A nanobody against a four-helix bundle protein from Clostridium

The nanobody covered a helical face of its target, a four-helix bundle protein from Clostridium. This surface combined a hydrophobic patch of isoleucine, leucine and methionine with two aspartates and several lysines.

Target sequence: MSKSILIEKSYQFSLDIVSLYYNMINNNEYTISKQILKSGTSIGANVREANFAESKADFIHKIKIAQKECSETIYWLDIIKDSNRMDYEVKKLHIDSLIIMKILCNTIKSIKLNKNSLP

Starting nanobody sequence: QVQLVESGGGLVQAGDSLTLSCAASGRTSRLRTMGWFRQHPGKEREFVASIMLGIDITYYADSVKGRFTISRDDVKNMVYLQMNSLKPEDTAVYYCAASRFFSEGREPSEYRYWGQGTQVTVSS

Modelled complex:
């Protein structure tokens, strides 16, 4: 798996989350918008920190934090979509968040497979 | 809001195969992780397998890797556990569990919704 694909997608996702945030505050939503901004941009931040990991275990730890933030972001996107009081276009963000979660999960599985593989 | 019903349990012989089914009903559109746990008499529930719905990433306990397969059918709103090469040690009550969050799903505390369980007995 190319590390540049995960970095690129999570960075673009962060930019798209920022755009949603400003749309939400322009419509006087200040609570959920803050939560999704924090969790949504943290995915890419942790992915970038993983590039500087000092060990295999440290790298896995950073990617697991990104998974947690991605899981929380998907939850907030679900809340926004299901709420009768919020009408925001989140379809692309949902699709992208699922793609990113799949890449994160497969990254950890790939590293653990190397640990269990015979030289 | 979510009900889980297991089926497919029963008595089989060592080496046999068995498929467990978990039917989810209620507000299921936001379920993100489903899993199977089992409980031996007098023991705590232990992790068997889990699946992240929608992206189909799966996880297994070491004791069942290569023998068990978790899968889903979104149309029928079903999750399955295919159990091959069954051993007497697989004898337990099997529980289906579900969560609204994506996770590896290895700990019971990660799941809000639980089925009532189905008995699997493997005789030698």
């Amino acid at each position: 798996m190319s590390k540049s694909i995960l970095i690129e997608k999570s960075y673009q996702f962060s930019l798209d989350i920022v755009s949603l945030y400003y749309n939400m505050i322009n419509n006087n939503e200040y609570t959920i918008s803050k939560q999704i901004l924090k969790s949504g941009t943290s995915i890419g931040a942790n992915v970038r920190e993983a590039n500087f990991a000092e060990s295999k275990a440290d790298f896995i730890h950073k990617i697991k934090i990104a998974q947690k933030e991605c899981s929380e972001t998907i939850y907030w996107l679900d809340i926004i979509k299901d709420s009768n009081r919020m009408d925001y276009e989140v379809k692309k963000l949902h699709i992208d968040s699922l793609i990113i979660m799949k890449i994160l999960c497969n990254t950890i599985k790939s590293i653990k497979l190397n640990k269990n593989s015979l030289p | 809001q979510v009900q889980l019903v297991e089926s497919g349990g029963g008595l089989v012989q060592a080496g046999d195969s068995l498929t467990l089914s978990c039917a989810a009903s209620g507000r299921t559109s936001r379920l993100r992780t489903m899993g199977w746990f089992r409980q031996h008499p007098g023991k705590e529930r232990e992790f068997v397998a889990s699946i992240m719905l929608g992206i189909d990433i799966t996880y297994y306990a070491d004791s069942v890797k290569g023998r068990f397969t978790i899968s889903r059918d979104d149309v029928k709103n079903m999750v399955y556990l295919q159990m091959n090469s069954l051993k007497p040690e697989d004898t337990a009550v099997y529980y289906c569990a579900a969560s609204r969050f994506f996770s590896e799903g290895r700990e019971p505390s990660e799941y809000r919704y639980w089925g009532q369980g189905t008995q699997v007995t493997v005789s030698s």

Residues were numbered sequentially along each chain, without an antibody numbering scheme. All structures and changes in binding were computed, and none was measured in the laboratory.

At the start, the binder's CDR1 loop faced target D78 and D82, CDR2 lay along the helix running from target L98 to K109, and CDR3 reached target S71, I74, Y75, L98 and M101. Each trial was made on, and compared with, the best design up to that point, called the working design.

1. The binder was changed from R to Y at position 30 and E to Q at position 104. R30, in CDR1, had formed salt bridges with target D78 and D82, while E104, in CDR3, had only grazed target K64 and K112. The prediction read as a large loss in affinity, and no reliable pose emerged. Removing the positive charge opposite two aspartates was a plausible cause, although the substitutions were not separated.

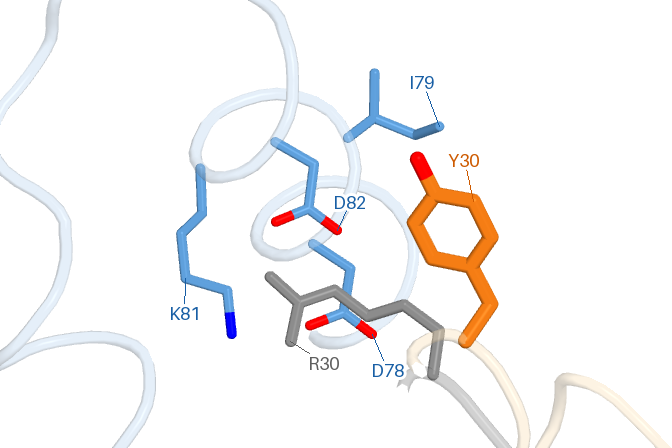
R to Y at position 30 beside target D78, K81 and D82, with the old side chain in gray, the new one in orange and target residues in blue. These views use one predicted model apiece and draw its polar contacts as dashes; a bond that most other predictions lack is treated as absent in the text.

2. This trial combined R to W at position 30, I to Q at position 57 and E to D at position 104. Besides the charged pair just described, it altered I57, which had rested against target K102 and C105 from CDR2. The variant was predicted to engage the target far less strongly and could not be placed with confidence. Tryptophan could not replace the salt bridges, and glutamine made a nonpolar contact polar; either may have mattered.

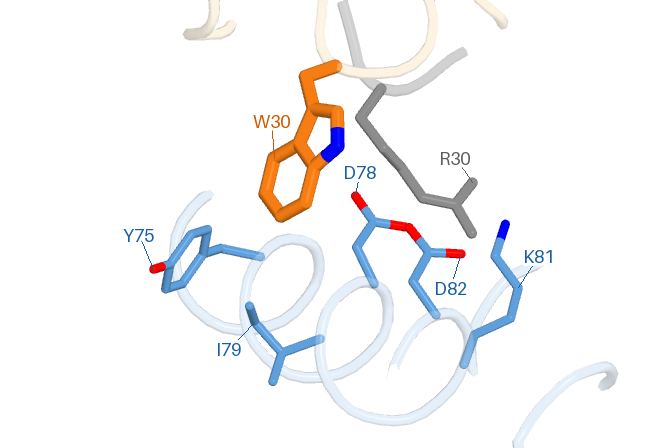
R to W at position 30, with target Y75, D78, K81 and D82.

3. R to Y at position 30 was joined by T to A at position 58 and Y to L at position 59. Binder T58 had hydrogen-bonded to target K109 through the backbone, and Y59 had packed against the same lysine. With these substitutions, the expected grip was far looser, and the pose was uncertain. Alanine can keep a backbone bond, so suspicion fell more on the missing arginine or aromatic ring.

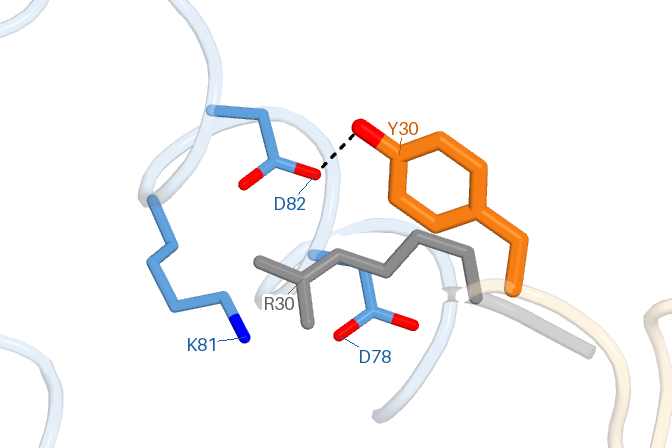
R to Y at position 30, with target D78, K81 and D82.

4. The substitutions were I to R at position 55 and F to L at position 102. Binder I55 had lain against target L98, M101 and K102; binder F102 had contacted target I74, L98 and M101, with a backbone hydrogen bond to S71. The computed verdict was a large loss, without a dependable pose. Arginine probably suited neither the hydrophobic patch nor the adjacent lysine, though it was not tested alone.

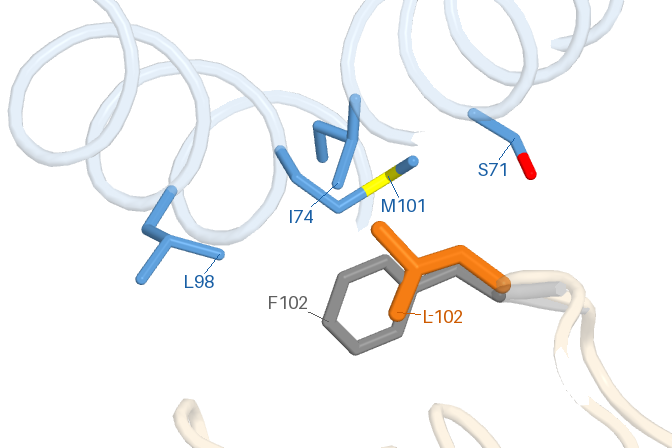
F to L at position 102, laid onto the earlier design's pose, with target S71, I74, L98 and M101.

5. The binder received R to T at position 30, R to F at position 32 and F to G at position 102. Both arginines had paired with target D78, and the phenylalanine had covered the hydrophobic patch. Predicted binding deteriorated sharply, leaving no credible complex. Charge pairing and nonpolar packing had been removed together, so their contributions could not be distinguished.

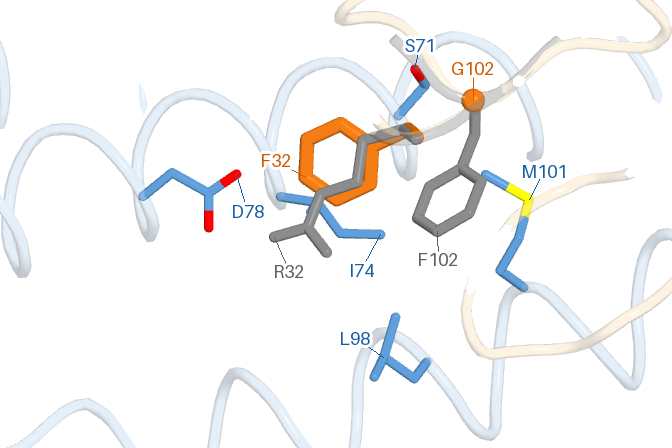
F to G at position 102 and R to F at position 32, laid onto the earlier design's pose, with target S71, I74, D78, L98 and M101.

6. S to L at position 103 altered a CDR3 residue that had made no consistent contact with the target. The variant was predicted to bind worse. Leucine found no partner either, while binder F101 lost its packing against target Y75 and binder R30 no longer lay near target K81. An indirect disturbance of the loop was a possible explanation.

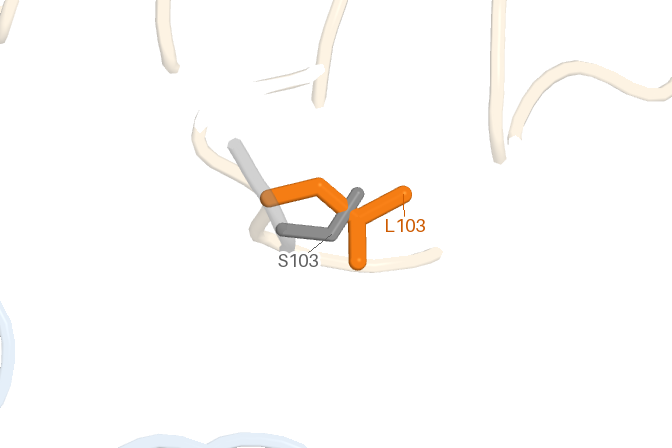
S to L at position 103, with no target residue close enough to be drawn.

7. F to I at position 101 was paired with F to L at position 102. The first phenylalanine had packed against target Y75, and the second against target I74, L98 and M101. The prediction pointed to a gain in affinity, and this variant became the working design. Binder I101 only brushed target S71, while L102 kept the backbone bond to S71 and the packing on M101. The reduced contacts did not explain the gain, though smaller side chains may have let the loop settle better.

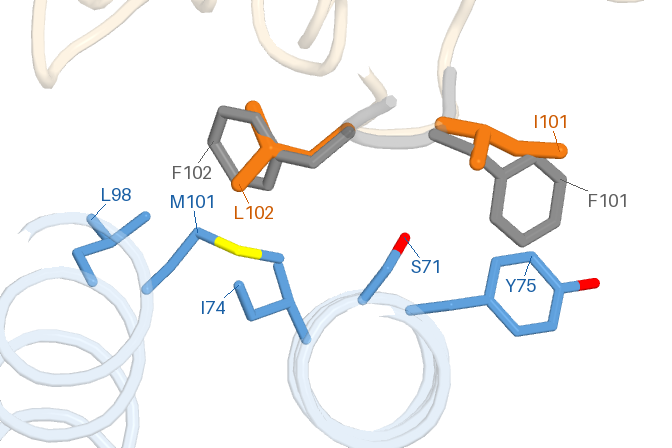
F to I at position 101 and F to L at position 102, with target S71, I74, Y75, L98 and M101.

8. R to Y at position 32 replaced a CDR1 residue that had formed a salt bridge with target D78. The modelled variant engaged the target more strongly and was carried forward. Y32 packed against target I74 and D78 and hydrogen-bonded to D78 and H94. Tyrosine appeared to suit this boundary between nonpolar and polar surface, offering a ring to one and a hydroxyl to the other.

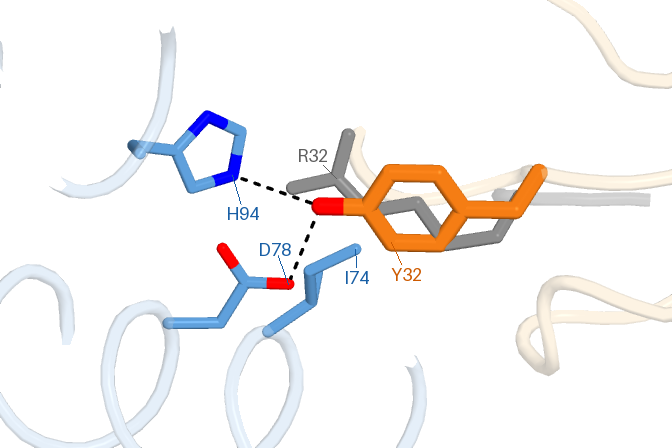
R to Y at position 32, with target I74, D78 and H94.

9. L to F at position 102 restored the original residue where leucine had contacted target S71 and M101. The binder was expected to grip about as tightly as the working design, which kept leucine. Phenylalanine regained target I74 and L98, but the backbone bond to S71 disappeared, as did a salt bridge that binder E104 had by then formed with target K64. Either hydrophobic residue seemed adequate, suggesting that the gain in trial 7 owed more to position 101.

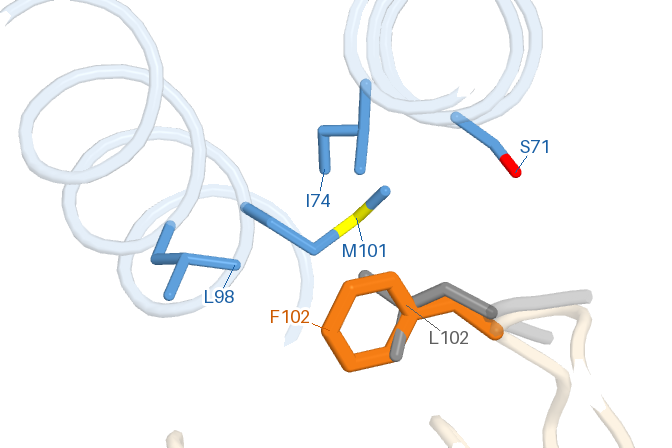
L to F at position 102, with target S71, I74, L98 and M101.

10. This trial combined I to V at position 57, L to F at position 102 and E to D at position 104. The outgoing residues had touched target K102 and C105, S71 and M101, and K64, respectively. The computed verdict was a loss. Binder F102 packed broadly and kept the bond to S71, but V57 reached only C105 and D104 had no lasting partner. Shortening two side chains may have contributed, although the K64 bridge had vanished without net cost in trial 9.

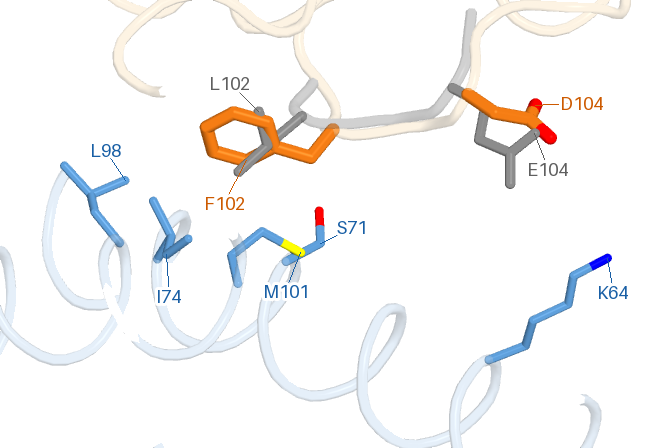
L to F at position 102 and E to D at position 104, with target K64, S71, I74, L98 and M101.

11. The substitutions were Y to M at position 32, I to P at position 57 and I to L at position 101. The tyrosine had bonded to target D78 and H94, while the isoleucines had met target K102 and C105 and, lightly, S71. Modelled binding deteriorated greatly, and no pose was trustworthy. Methionine lacked the hydroxyl, and proline may have distorted CDR2.

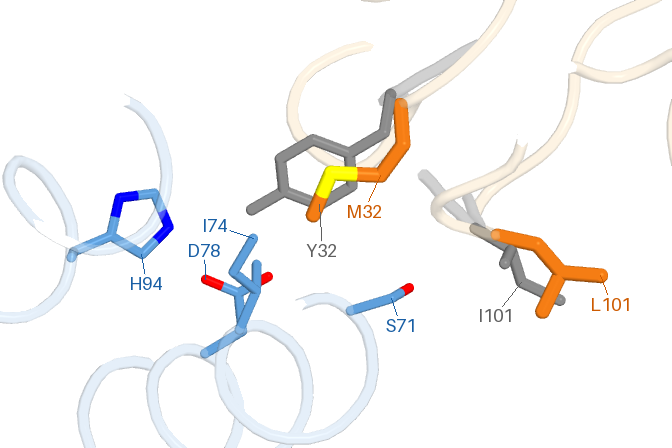
Y to M at position 32 and I to L at position 101, laid onto the earlier design's pose, with target S71, I74, D78 and H94.

12. Y to V at position 32 accompanied I to H at position 57 and L to W at position 102. These sites had contacted target I74, D78 and H94; K102 and C105; and S71 and M101. The prediction was much worse, with the binder's placement unresolved. Valine could not reproduce tyrosine's side-chain hydrogen bonds, and the two new rings may have crowded the helices.

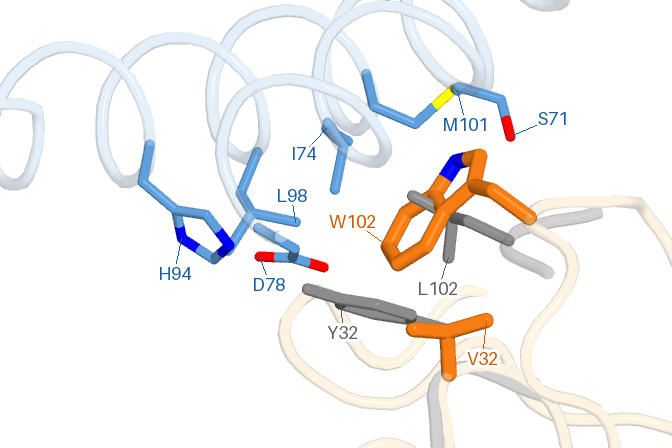
L to W at position 102 and Y to V at position 32, laid onto the earlier design's pose, with target S71, I74, D78, H94 and M101.

13. The binder was changed from Y to T at position 32, I to Y at position 57 and E to D at position 104. The original side chains had reached target D78 and H94, K102 and C105, and K64, respectively. A large loss in affinity was predicted, with no convincing pose. Threonine's hydroxyl was probably too close to the backbone to stand in for tyrosine's, but the other substitutions could also have been responsible.

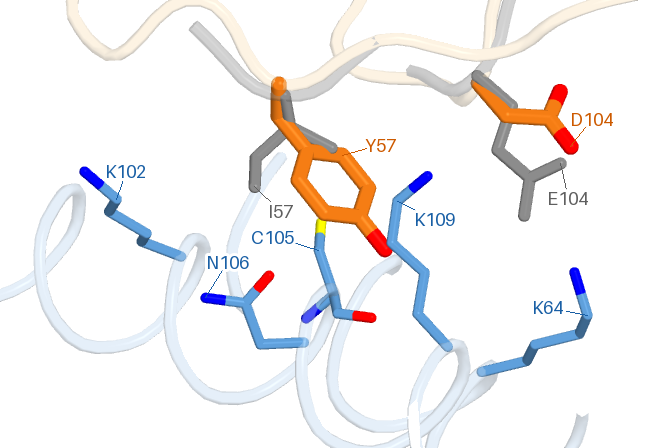
I to Y at position 57 and E to D at position 104, laid onto the earlier design's pose, with target K64, K102, C105 and K109.

14. R to V at position 30 was combined with I to L at position 57 and Y to N at position 59. These binder residues had contacted target D78 and D82, K102 and C105, and K109, respectively. The variant was modelled as engaging far less strongly and had no settled pose. Every variant lacking R30 had now behaved this way, consistent with a need for its charge, though each carried other substitutions.

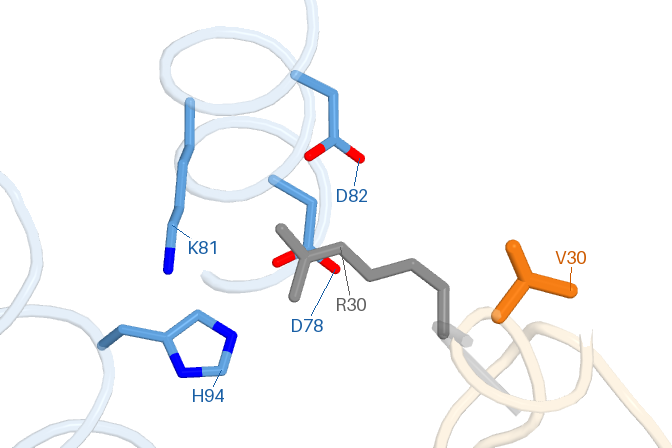
R to V at position 30, laid onto the earlier design's pose, with target D78, K81, D82 and H94.

15. I to V at position 57 was tested alone, trimming the side chain that lay against target K102 and C105. The expected grip was about as tight as before, and the working design was retained. Valine kept both contacts, binder Y32 gained packing on target H94, and binder I55 gained a backbone hydrogen bond to target K102. The extra carbon of isoleucine thus seemed dispensable.

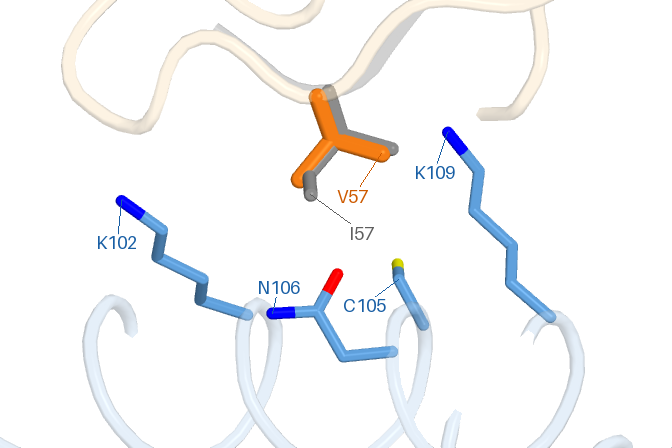
I to V at position 57, with target K102, C105, N106 and K109.

16. I to Q at position 101 replaced a binder residue that had only skimmed target S71. The computed verdict was a large loss, and no reliable pose remained. So slight a contact could not account for this result. A hydrophobic side chain here may instead have supported the shape of CDR3.

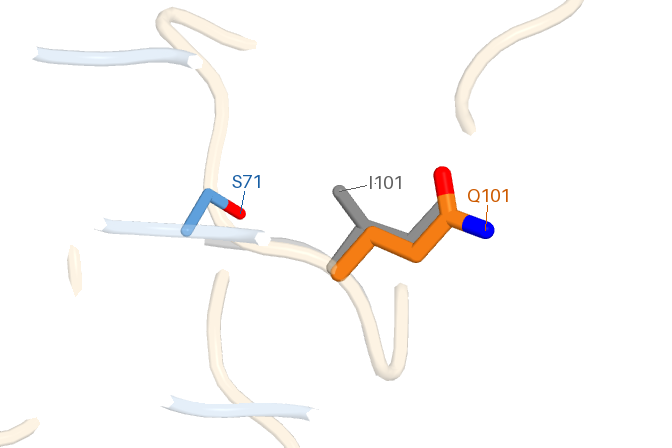
I to Q at position 101, laid onto the earlier design's pose, with target S71.

17. This trial combined Y to W at position 32, Y to L at position 59 and E to D at position 104. The tyrosines had contacted target I74, D78 and H94 and target K109, respectively, and the glutamate had paired with target K64. Predicted binding deteriorated markedly, with no secure placement. Tryptophan was aromatic but bulkier and lacked the hydroxyl, one possible cause among the three substitutions.

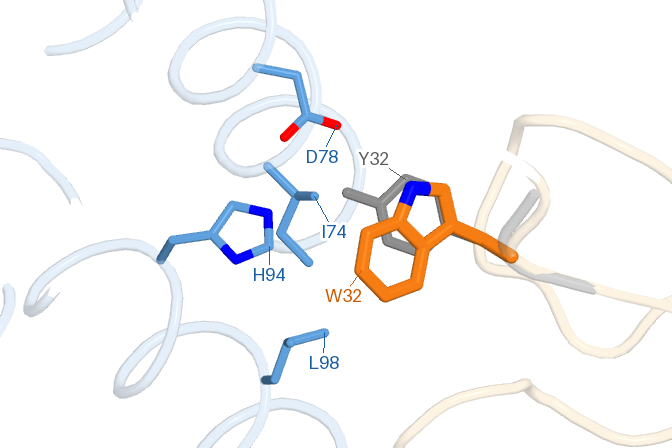
Y to W at position 32, laid onto the earlier design's pose, with target I74, D78, H94 and L98.

18. I to V at position 57 was joined by S to L at position 103 and G to E at position 105. The isoleucine had packed against target K102 and C105, while neither CDR3 residue had made a consistent contact. The variant was predicted to bind better and became the working design. Binder L103 now packed against target Q67, K68 and S71, V57 touched only target C105, and E105 had no steady partner. Binder M52 gained target M101 and binder I55 a backbone bond to target K102, while the K64 salt bridge was lost. The new leucine packing may have helped, but the same substitution had been unfavorable in trial 6, so the benefit probably depended on its surroundings and could not be assigned to one residue.

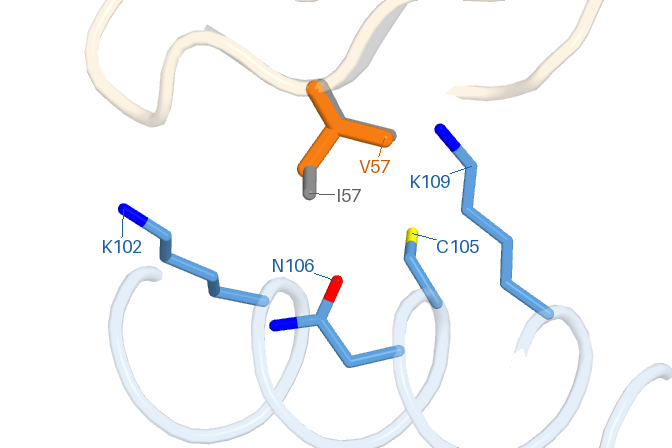
I to V at position 57, with target K102, C105, N106 and K109.

The design from trial 18 was the best overall, with a confidently modelled interface and far better predicted binding than the start. It carried Y32, V57, I101, L102, L103 and E105.

Final nanobody sequence: QVQLVESGGGLVQAGDSLTLSCAASGRTSRLYTMGWFRQHPGKEREFVASIMLGIDVTYYADSVKGRFTISRDDVKNMVYLQMNSLKPEDTAVYYCAASRILLEEREPSEYRYWGQGTQVTVSS

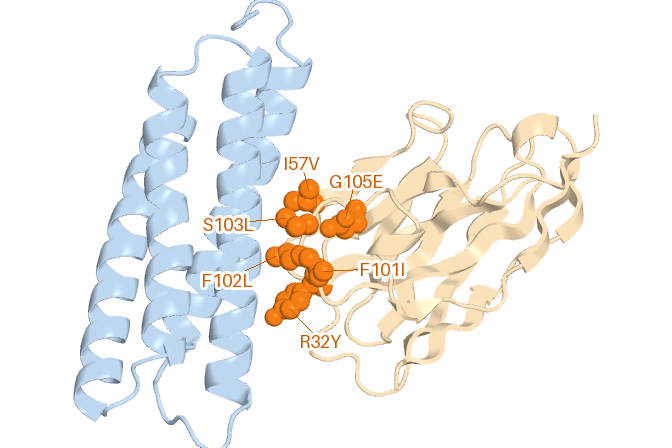
The whole final complex, with the target in pale blue, the binder in pale orange and side chains that differ from the start as orange spheres.

Taken together, the predictions favored an arginine at binder position 30, opposite target D78 and D82, and a tyrosine at position 32, reaching target I74, D78 and H94. They favored nonpolar coverage of target L98, M101 and C105 by binder M52, I55, isoleucine or valine at position 57, and leucine or phenylalanine at position 102. Binder T58 and Y59 held target K109, and backbone hydrogen bonds reached target S71 and K102. Isoleucine was favored at binder position 101 despite scant contact, whereas leucine at position 103 was favored only in the final combination. The salt bridge to target K64 appeared dispensable.

The clearest substitution to avoid was glutamine at binder position 101. The predictions also disfavored variants that replaced R30, Y32 or Y59, put a charge at position 55, went beyond isoleucine or valine at position 57, placed glycine or tryptophan at position 102, or shortened E104 to aspartate, although all of these were tested only alongside other substitutions.